The calcium binding protein CcbP poses an awkward chemical problem for a nanobody. The site in question is crowded with glutamates and aspartates, with nonpolar side chains scattered among them. Covering such a surface means displacing water from carboxylates, which is costly.

Target sequence: MTDRDEEREERIEMEIIVDAYTQDEQAVGWITYLEETMDFPFEVQCIEELEVSPLKKGETVRVLGMPSVEPSLRQQFVTIEWNDRKLGVPLKQLEPVEASDDTEQAVSDWHYWLNR

Starting nanobody: DVQLVESGGGLVQAGGSLRLSCAASGFSIGGLAAYWGRQAPGKGREWVSGILGSKGSTAYASSVKGRFTISRDNAKNTLYLQMNNLKPEDTALYYCAKYVKENGRIKVYWGQGTQVTVSS

The two are predicted to dock like this:
Amino acid sequence: MTDRDEEREERIEMEIIVDAYTQDEQAVGWITYLEETMDFPFEVQCIEELEVSPLKKGETVRVLGMPSVEPSLRQQFVTIEWNDRKLGVPLKQLEPVEASDDTEQAVSDWHYWLNR
Amino acid sequence: DVQLVESGGGLVQAGGSLRLSCAASGFSIGGLAAYWGRQAPGKGREWVSGILGSKGSTAYASSVKGRFTISRDNAKNTLYLQMNNLKPEDTALYYCAKYVKENGRIKVYWGQGTQVTVSS
Repeated sequence: MTDRDEEREERIEMEIIVDAYTQDEQAVGWITYLEETMDFPFEVQCIEELEVSPLKKGETVRVLGMPSVEPSLRQQFVTIEWNDRKLGVPLKQLEPVEASDDTEQAVSDWHYWLNR
Repeated sequence: DVQLVESGGGLVQAGGSLRLSCAASGFSIGGLAAYWGRQAPGKGREWVSGILGSKGSTAYASSVKGRFTISRDNAKNTLYLQMNNLKPEDTALYYCAKYVKENGRIKVYWGQGTQVTVSS
């Protein structure tokens, strides 16, 4: 169940996927927006366990940036510091902890997009 | 002031090669994503290939993978598309696009395109 948010819808259409007509173009818009808007590094909490990720619900980790990945409208990854290693995990499983307003906006925009 | 200008298009026989260039002025071709698209007569726009993210990973549409190679030369401020083993189906107006950040906002600049025609 996804509630429409008019301000967020405008930001997606006019900034994030502006002039993007294909799914690949939209995904490039998302990669660009997320990487430029999030203020790295920041702390996040895992809100969902996924088989592709070692994170457990409630675990707090630090996001360092975004890895090199193929464009996707279904998955965006961030690089985290975990057990003295760097690895990519899905942004969908994460929620910022006391991050900047811009970082919180970017992550919430991605969560909103996933539930459309 | 701000411009993307494509060049290198033309008429080529099937199986041939072309190298397209997209020269940027007024901003850097580096950093944010840059890509090539194309539009063939009677068809919608098709994304072809891009250099994505800060690490510069490359991606290709399935219809061109293995035949086309995208690259970027930051010193010349130019994006390239090497097109090999061209087919009549590759006939299209090819255009480049660049994402830039201006005044805290992300914008997309587009070139006007260069025509590629592949004869059988």

Every structure and effect here is computed rather than measured, and comes from comparing predicted interfaces. Residues are numbered sequentially along each chain, not by an antibody scheme. Mutations are always in the binder, and each mutant is built on the best design so far, the parent.

## Mutant 1

In the starting design, Arg105 forms a salt bridge with target Glu15, and Val108 grazes target Val18. The CDR3 variant p.Arg105Lys, p.Val108Lys is predicted to bind far more tightly and becomes the parent. Lys105 loses the bridge, but Lys108 hydrogen bonds to the target backbone at Val18 and Asp19. Its longer reach and ammonium group probably explain the gain, although neither mutation is tested alone.

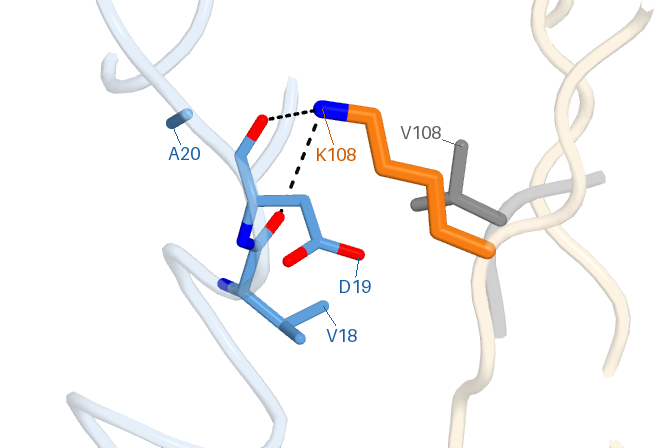
p.Val108Lys beside target Val18, Asp19 and Ala20, with the old side chain gray, the new one orange and target residues blue. The close-ups each come from a single predicted structure, whose polar contacts are dashed; the discussion ignores those that don't recur across predictions.

## Mutant 2

p.Leu52Asp changes a CDR2 leucine resting on target Val28 and Pro71, and p.Tyr99Met replaces a CDR3 ring covering target Val28, Gly29 and Thr32. There is reason to expect much weaker binding. Asp52 sits near target Glu35, while Met99 loses Val28 and a hydrogen bond to the Gly29 backbone. Charge repulsion and lost packing are both plausible causes.

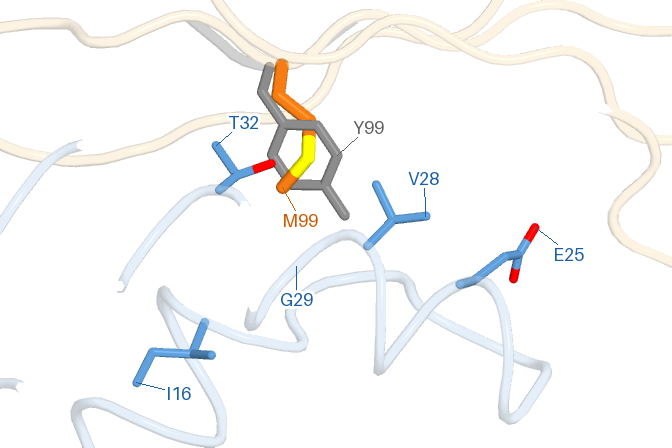
p.Tyr99Met near target Val28, Gly29 and Thr32.

## Mutant 3

Next come p.Ser54His, p.Tyr99Phe and p.Lys105Arg. Ser54 hydrogen bonds to target Glu35 and Tyr99 to the target's Gly29 backbone, while Lys105 only skims target Glu15. The combination seems favorable to predicted binding and is carried forward. His54 keeps a backbone hydrogen bond to Glu35, lies against both Glu35 and target Glu36, and hydrogen bonds to the latter. Phe99 retains the ring's packing, and Arg105 makes little contact. The histidine's wider coverage may be what helps.

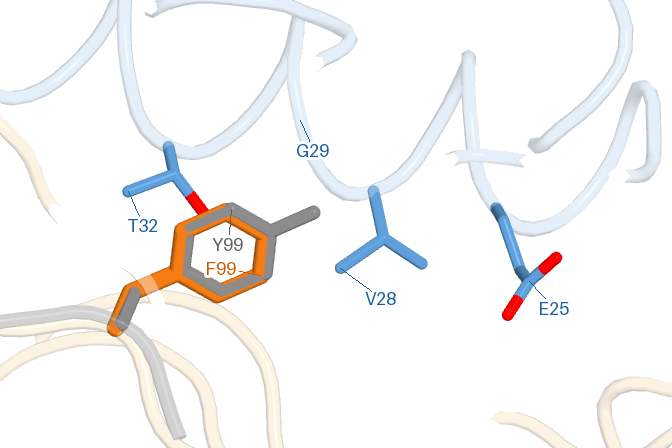
p.Tyr99Phe with target Glu25, Val28, Gly29 and Thr32.

## Mutant 4

p.Leu52Ile, p.Gly53Arg and p.Ser57Lys all fall in CDR2. Leu52 contacts target Val28, Ile31 and Pro71, Gly53 brushes target Glu35, and Ser57 meets target Pro71 and the Ser68 backbone. This variant is predicted to bind less tightly than the parent. Arg53 gains a salt bridge to Glu35, but Ile52 loses Ile31 and Lys57 leaves Pro71. The new charge pair apparently cannot repay the disturbed packing.

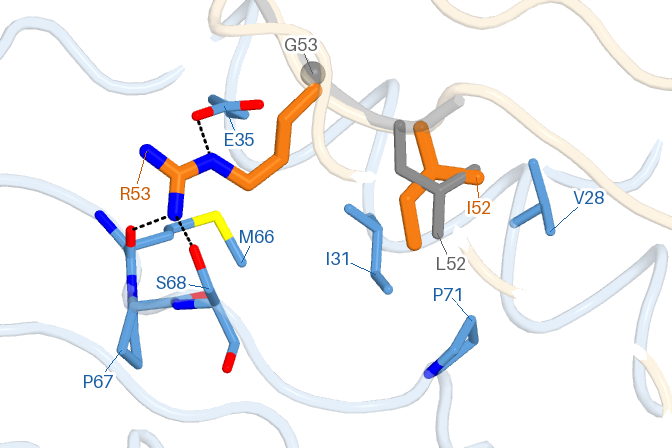
p.Leu52Ile and p.Gly53Arg among target Val28, Ile31, Glu35, Pro67 and Pro71.

## Mutant 5

p.Gly53Lys and p.Arg105Asn replace residues in marginal contact with target Glu35 and Glu15, respectively. Binding is expected to weaken. Lys53 pairs with target Glu36 and binder His54 picks up target Met66, but binder Leu52 comes off target Val28 and Pro71. That suggests the loop shifts at the expense of its nonpolar contacts.

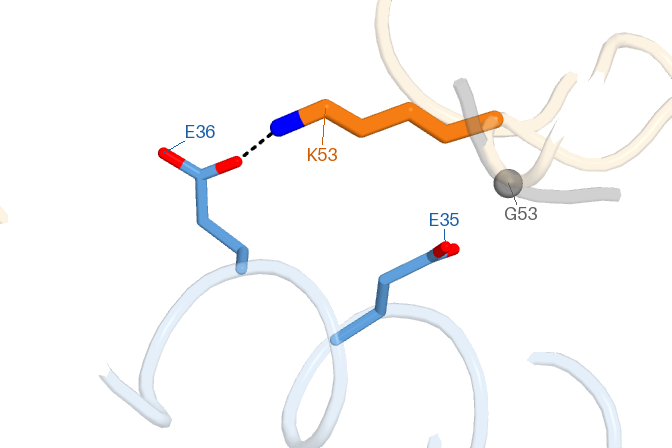
p.Gly53Lys beside target Glu35 and Glu36.

## Mutant 6

p.Gly53Tyr changes the same glycine, while p.Ile106Leu alters a CDR3 residue lying against target Glu15, Thr32, Tyr33 and Glu36. The pair appears favorable to modelled binding, giving a new parent. Tyr53 spans target Ile31 and Glu35 on the helix and Met66, Pro67 and Pro71 in the adjacent loop. Leu106 keeps the isoleucine's contacts except Glu36. Filling the space between helix and loop is the likelier benefit, though the two mutations arrive together.

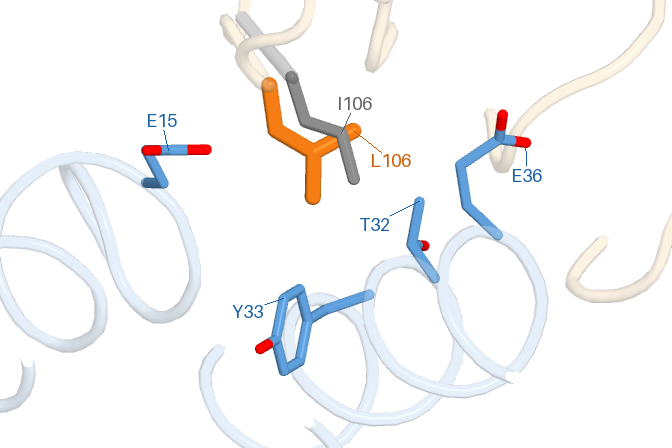
p.Ile106Leu with target Glu15, Thr32, Tyr33 and Glu36.

## Mutant 7

p.Tyr35Phe alters a CDR1 residue that hydrogen bonds to target Glu25, and p.Lys101Asp a CDR3 residue that forms a salt bridge with target Glu36. The variant is predicted to bind far less tightly. Without the hydroxyl, Phe35 scarcely reaches Glu25, and Asp101 puts a negative charge beside Glu36. Both carboxylates lose a polar partner, which probably accounts for the drop.

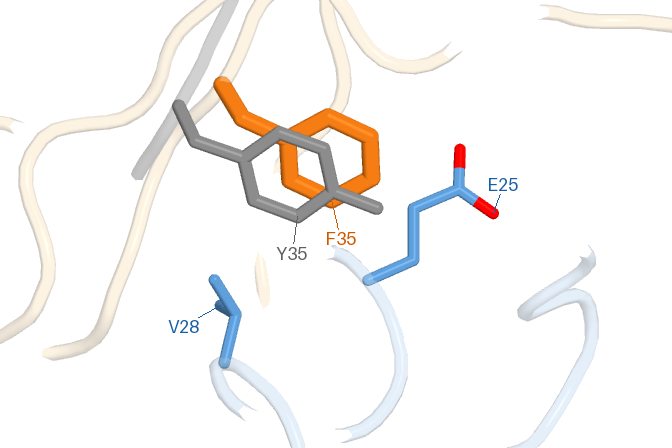
p.Tyr35Phe near target Glu25 and Val28.

## Mutant 8

Here p.Leu52Phe accompanies p.Lys108Ala. Leu52 sits on target Val28, Ile31 and Pro71, and Lys108 lies along target Val18 and Asp19, hydrogen bonding to the Val18 backbone. There is reason to expect much weaker binding. The prediction does not settle on a reliable arrangement of the complex, so contacts cannot explain the result.

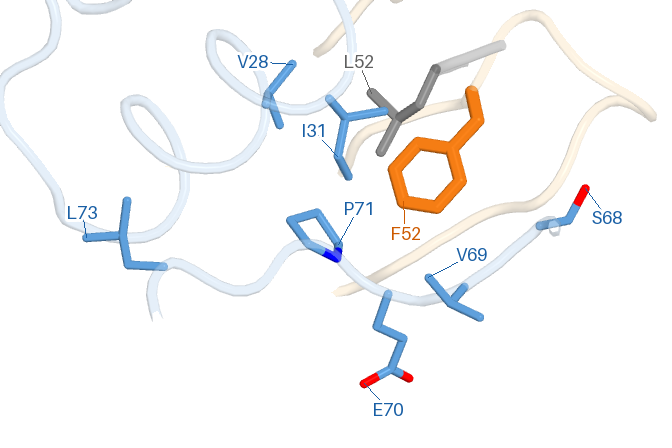
p.Leu52Phe with target Val28, Ile31, Pro71 and Leu73.

## Mutant 9

p.Tyr53Gly and p.Phe99Tyr restore two starting residues. Tyr53 spans the target's helix and loop, and Phe99 covers target Val28, Gly29 and Thr32. Together they seem unfavorable to predicted binding. Tyr99 keeps that packing and adds a hydrogen bond to the target's Ile16 backbone, whereas Gly53 hardly touches anything. The missing ring at 53 is the likelier cause.

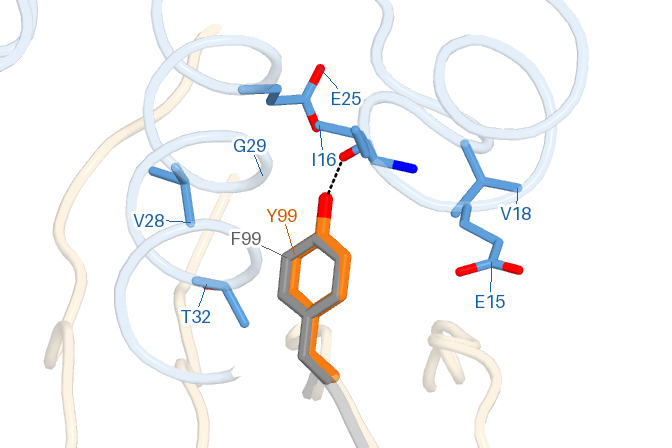
p.Phe99Tyr among target Ile16, Val28, Gly29 and Thr32.

## Mutant 10

p.Tyr53Arg replaces that same spanning ring, and p.Ser57Asp a serine touching target Pro71. The variant is computed to bind less tightly. Arg53 forms a salt bridge with target Glu35 and hydrogen bonds to the Met66 and Pro67 backbone, while Asp57 bonds to target Ser68. Neither touches Pro71, however, and binder Leu52 loses target Ile31. Polar contacts again look like a poor trade for packing.

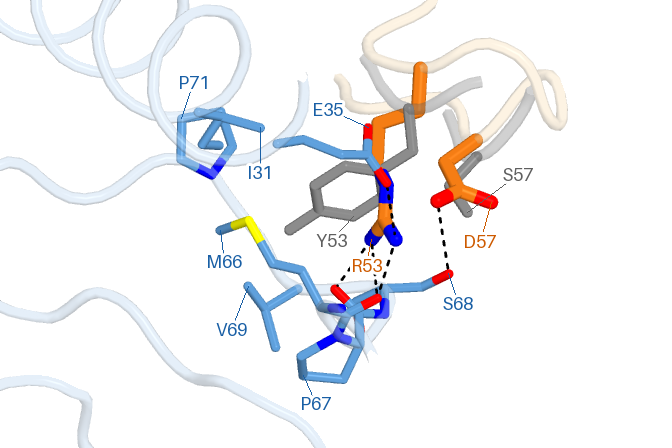
p.Tyr53Arg and p.Ser57Asp near target Glu35, Met66, Pro67, Ser68 and Pro71.

## Mutant 11

p.Tyr53Leu puts an aliphatic side chain where the ring meets the target's helix and loop, and p.Arg105Asn changes a residue now salt-bridged to target Glu15. Binding is expected to be much weaker. Leu53 finds no stable contact, Asn105 touches Glu15 without the charge pairing, and binder Leu52 moves from target Val28 and Pro71 to Val69. Hydrophobicity alone may not suffice at 53, though the lost bridge could also matter.

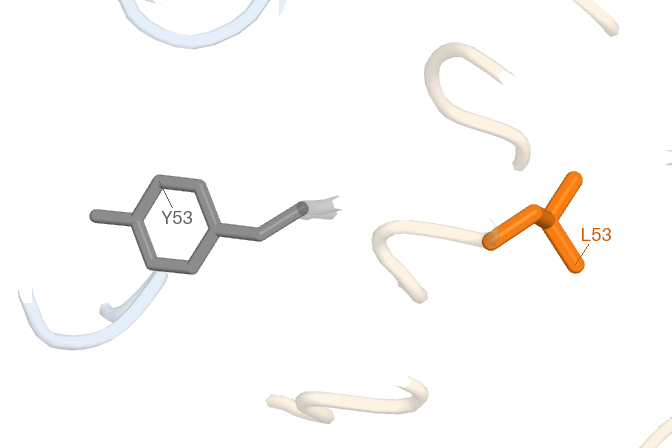
p.Tyr53Leu, with the parent superimposed on the mutant's pose.

## Mutant 12

p.Leu52Ala and p.Tyr53Phe change neighbors that both contact target Ile31 and Pro71. The pair appears strongly unfavorable to modelled binding. Ala52 makes no lasting contact, and Phe53 retains only target Glu35. Perhaps the leucine helps seat the ring, but its loss cannot be separated from that of the hydroxyl.

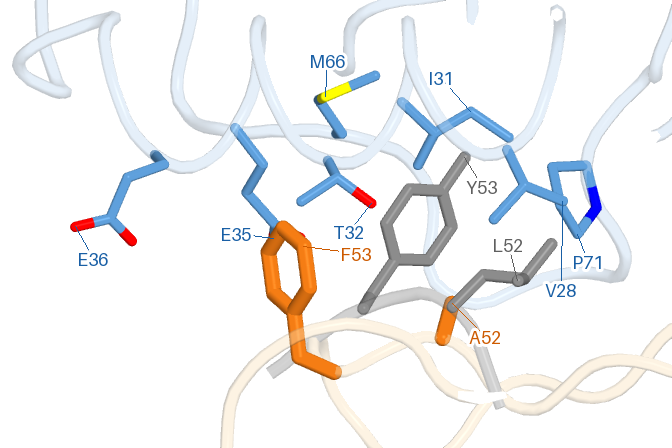
p.Leu52Ala and p.Tyr53Phe with target Val28, Ile31, Glu35 and Pro71.

## Mutant 13

p.Leu52His and p.Ser57Asn replace two residues touching target Pro71, the leucine also covering Val28 and Ile31. This variant is predicted to bind far less tightly. His52 only skims Val28 and Ile31, Asn57 rests on target Ser68, and binder Tyr53 loses target Ile31 and Met66. A polar imidazole probably suits this greasy patch poorly.

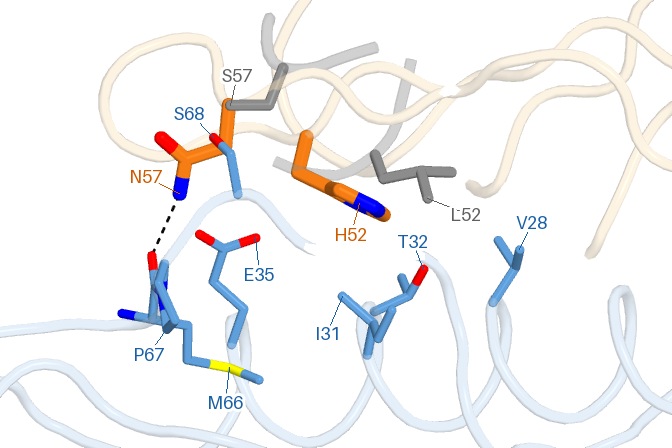
p.Leu52His and p.Ser57Asn near target Val28, Ile31 and Ser68.

## Mutant 14

This mutant combines p.Tyr53Gly, p.Lys55Asp and p.Lys108Leu. Tyr53 bridges helix and loop, while Lys55 and Lys108 hydrogen bond to the target backbone at Met66 and Val18, respectively. There is reason to expect weaker binding. All three replacements make little or no contact, and binder Tyr35 loses target Glu25. The cost is plausibly shared, as neither lysine substitute has a side-chain donor.

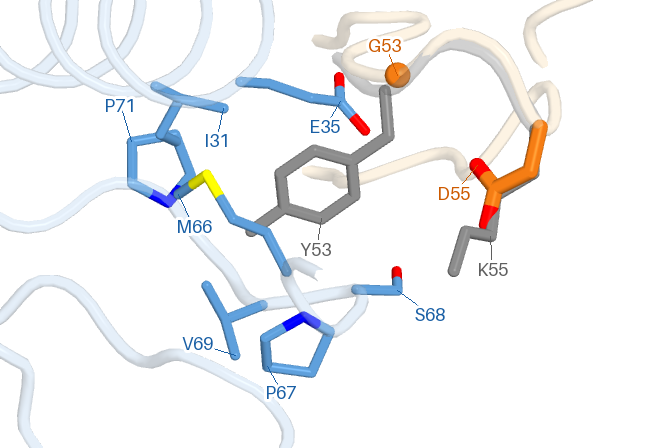
p.Tyr53Gly and p.Lys55Asp beside target Ile31, Glu35, Met66 and Ser68.

## Mutant 15

p.Tyr35Leu and p.Phe99Arg replace two rings, the first on target Glu25 and Val28, the second on Val28, Gly29 and Thr32. They seem unfavorable to predicted binding. Leu35 keeps only Val28. Arg99 bonds to the target backbone at Glu15 and Ile16 but leaves Val28 and Gly29. Thinner coverage of the helix and the lost Glu25 hydrogen bond probably outweigh those additions.

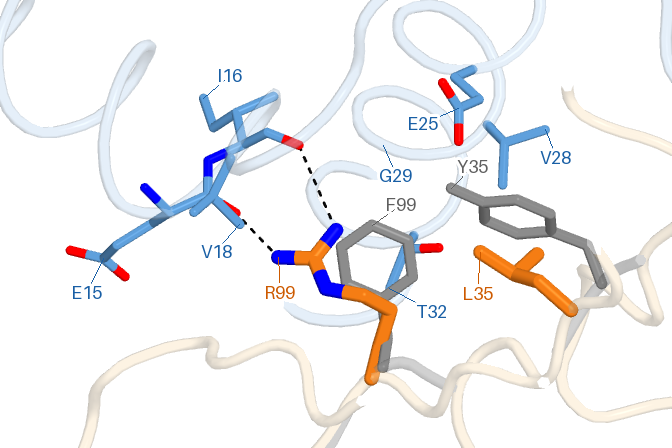
p.Tyr35Leu and p.Phe99Arg among target Glu15, Ile16, Glu25, Val28 and Thr32.

## Mutant 16

p.Leu52Phe is now paired with p.Tyr53Gly, changing the leucine on target Val28, Ile31 and Pro71 and the adjacent ring that reaches Glu35 and Met66. The variant is predicted to bind about as tightly as the parent, which stays in place. Phe52 keeps the leucine's contacts, while Gly53 merely brushes Glu35 and binder His54 loses it. The contacts do not fully explain the tie, but a larger residue at 52 may compensate when glycine leaves it room.

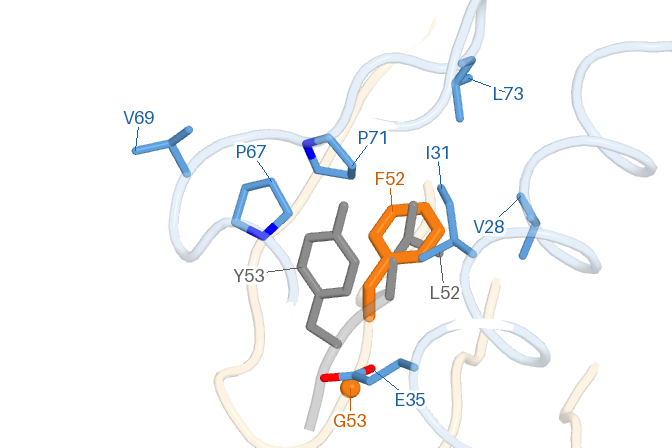
p.Leu52Phe and p.Tyr53Gly with target Val28, Ile31, Glu35 and Pro71.

## Mutant 17

p.Tyr35Asn changes the tyrosine bonded to target Glu25, and p.Ser57Leu the serine against target Pro71. Binding is expected to weaken. Asn35 loses Glu25, Leu57 settles on target Ser68 and Val69, and binder Lys108 gives up its hydrogen bond to target Val18. Asparagine can donate a hydrogen bond but is probably too short to stand in for tyrosine.

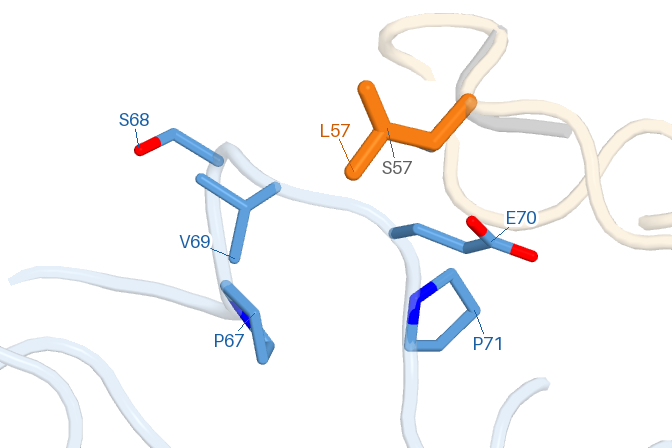
p.Ser57Leu beside target Ser68, Val69 and Pro71.

## The design and the site

The best design overall is mutant 6, predicted to bind far more tightly than the start, with a confidently modelled interface. It carries p.Gly53Tyr, p.Ser54His, p.Tyr99Phe, p.Ile106Leu and p.Val108Lys.

Final sequence: DVQLVESGGGLVQAGGSLRLSCAASGFSIGGLAAYWGRQAPGKGREWVSGILYHKGSTAYASSVKGRFTISRDNAKNTLYLQMNNLKPEDTALYYCAKFVKENGRLKKYWGQGTQVTVSS

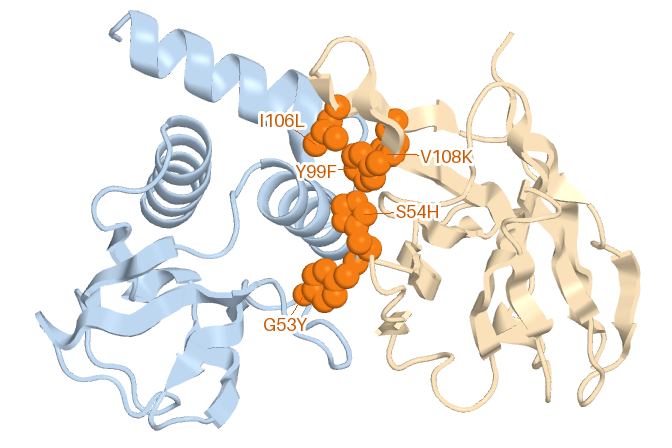
The whole final complex, with the target pale blue, the binder pale orange and side chains that differ from the start as orange spheres.

Since the mutations come in groups, preferences at single positions remain inferences. The predictions favor a nonpolar center: Leu52 on target Val28, Ile31 and Pro71, Tyr53 between helix and loop, an aromatic ring at 99 over target Gly29, and an aliphatic residue at 106 against target Thr32 and Tyr33. Phe52 with Gly53 is a comparable alternative.

Around that center, they favor hydrogen bond donors with enough reach: Tyr35 for target Glu25, His54 for Glu35, Lys101 for Glu36, and Lys108 for the Val18 backbone. They disfavor small or polar residues at 52 and added carboxylates facing this acidic surface. Positive charge is no general remedy either, since every mutant with arginine or lysine at 53 gains a salt bridge, loses nonpolar packing and is predicted to bind less tightly.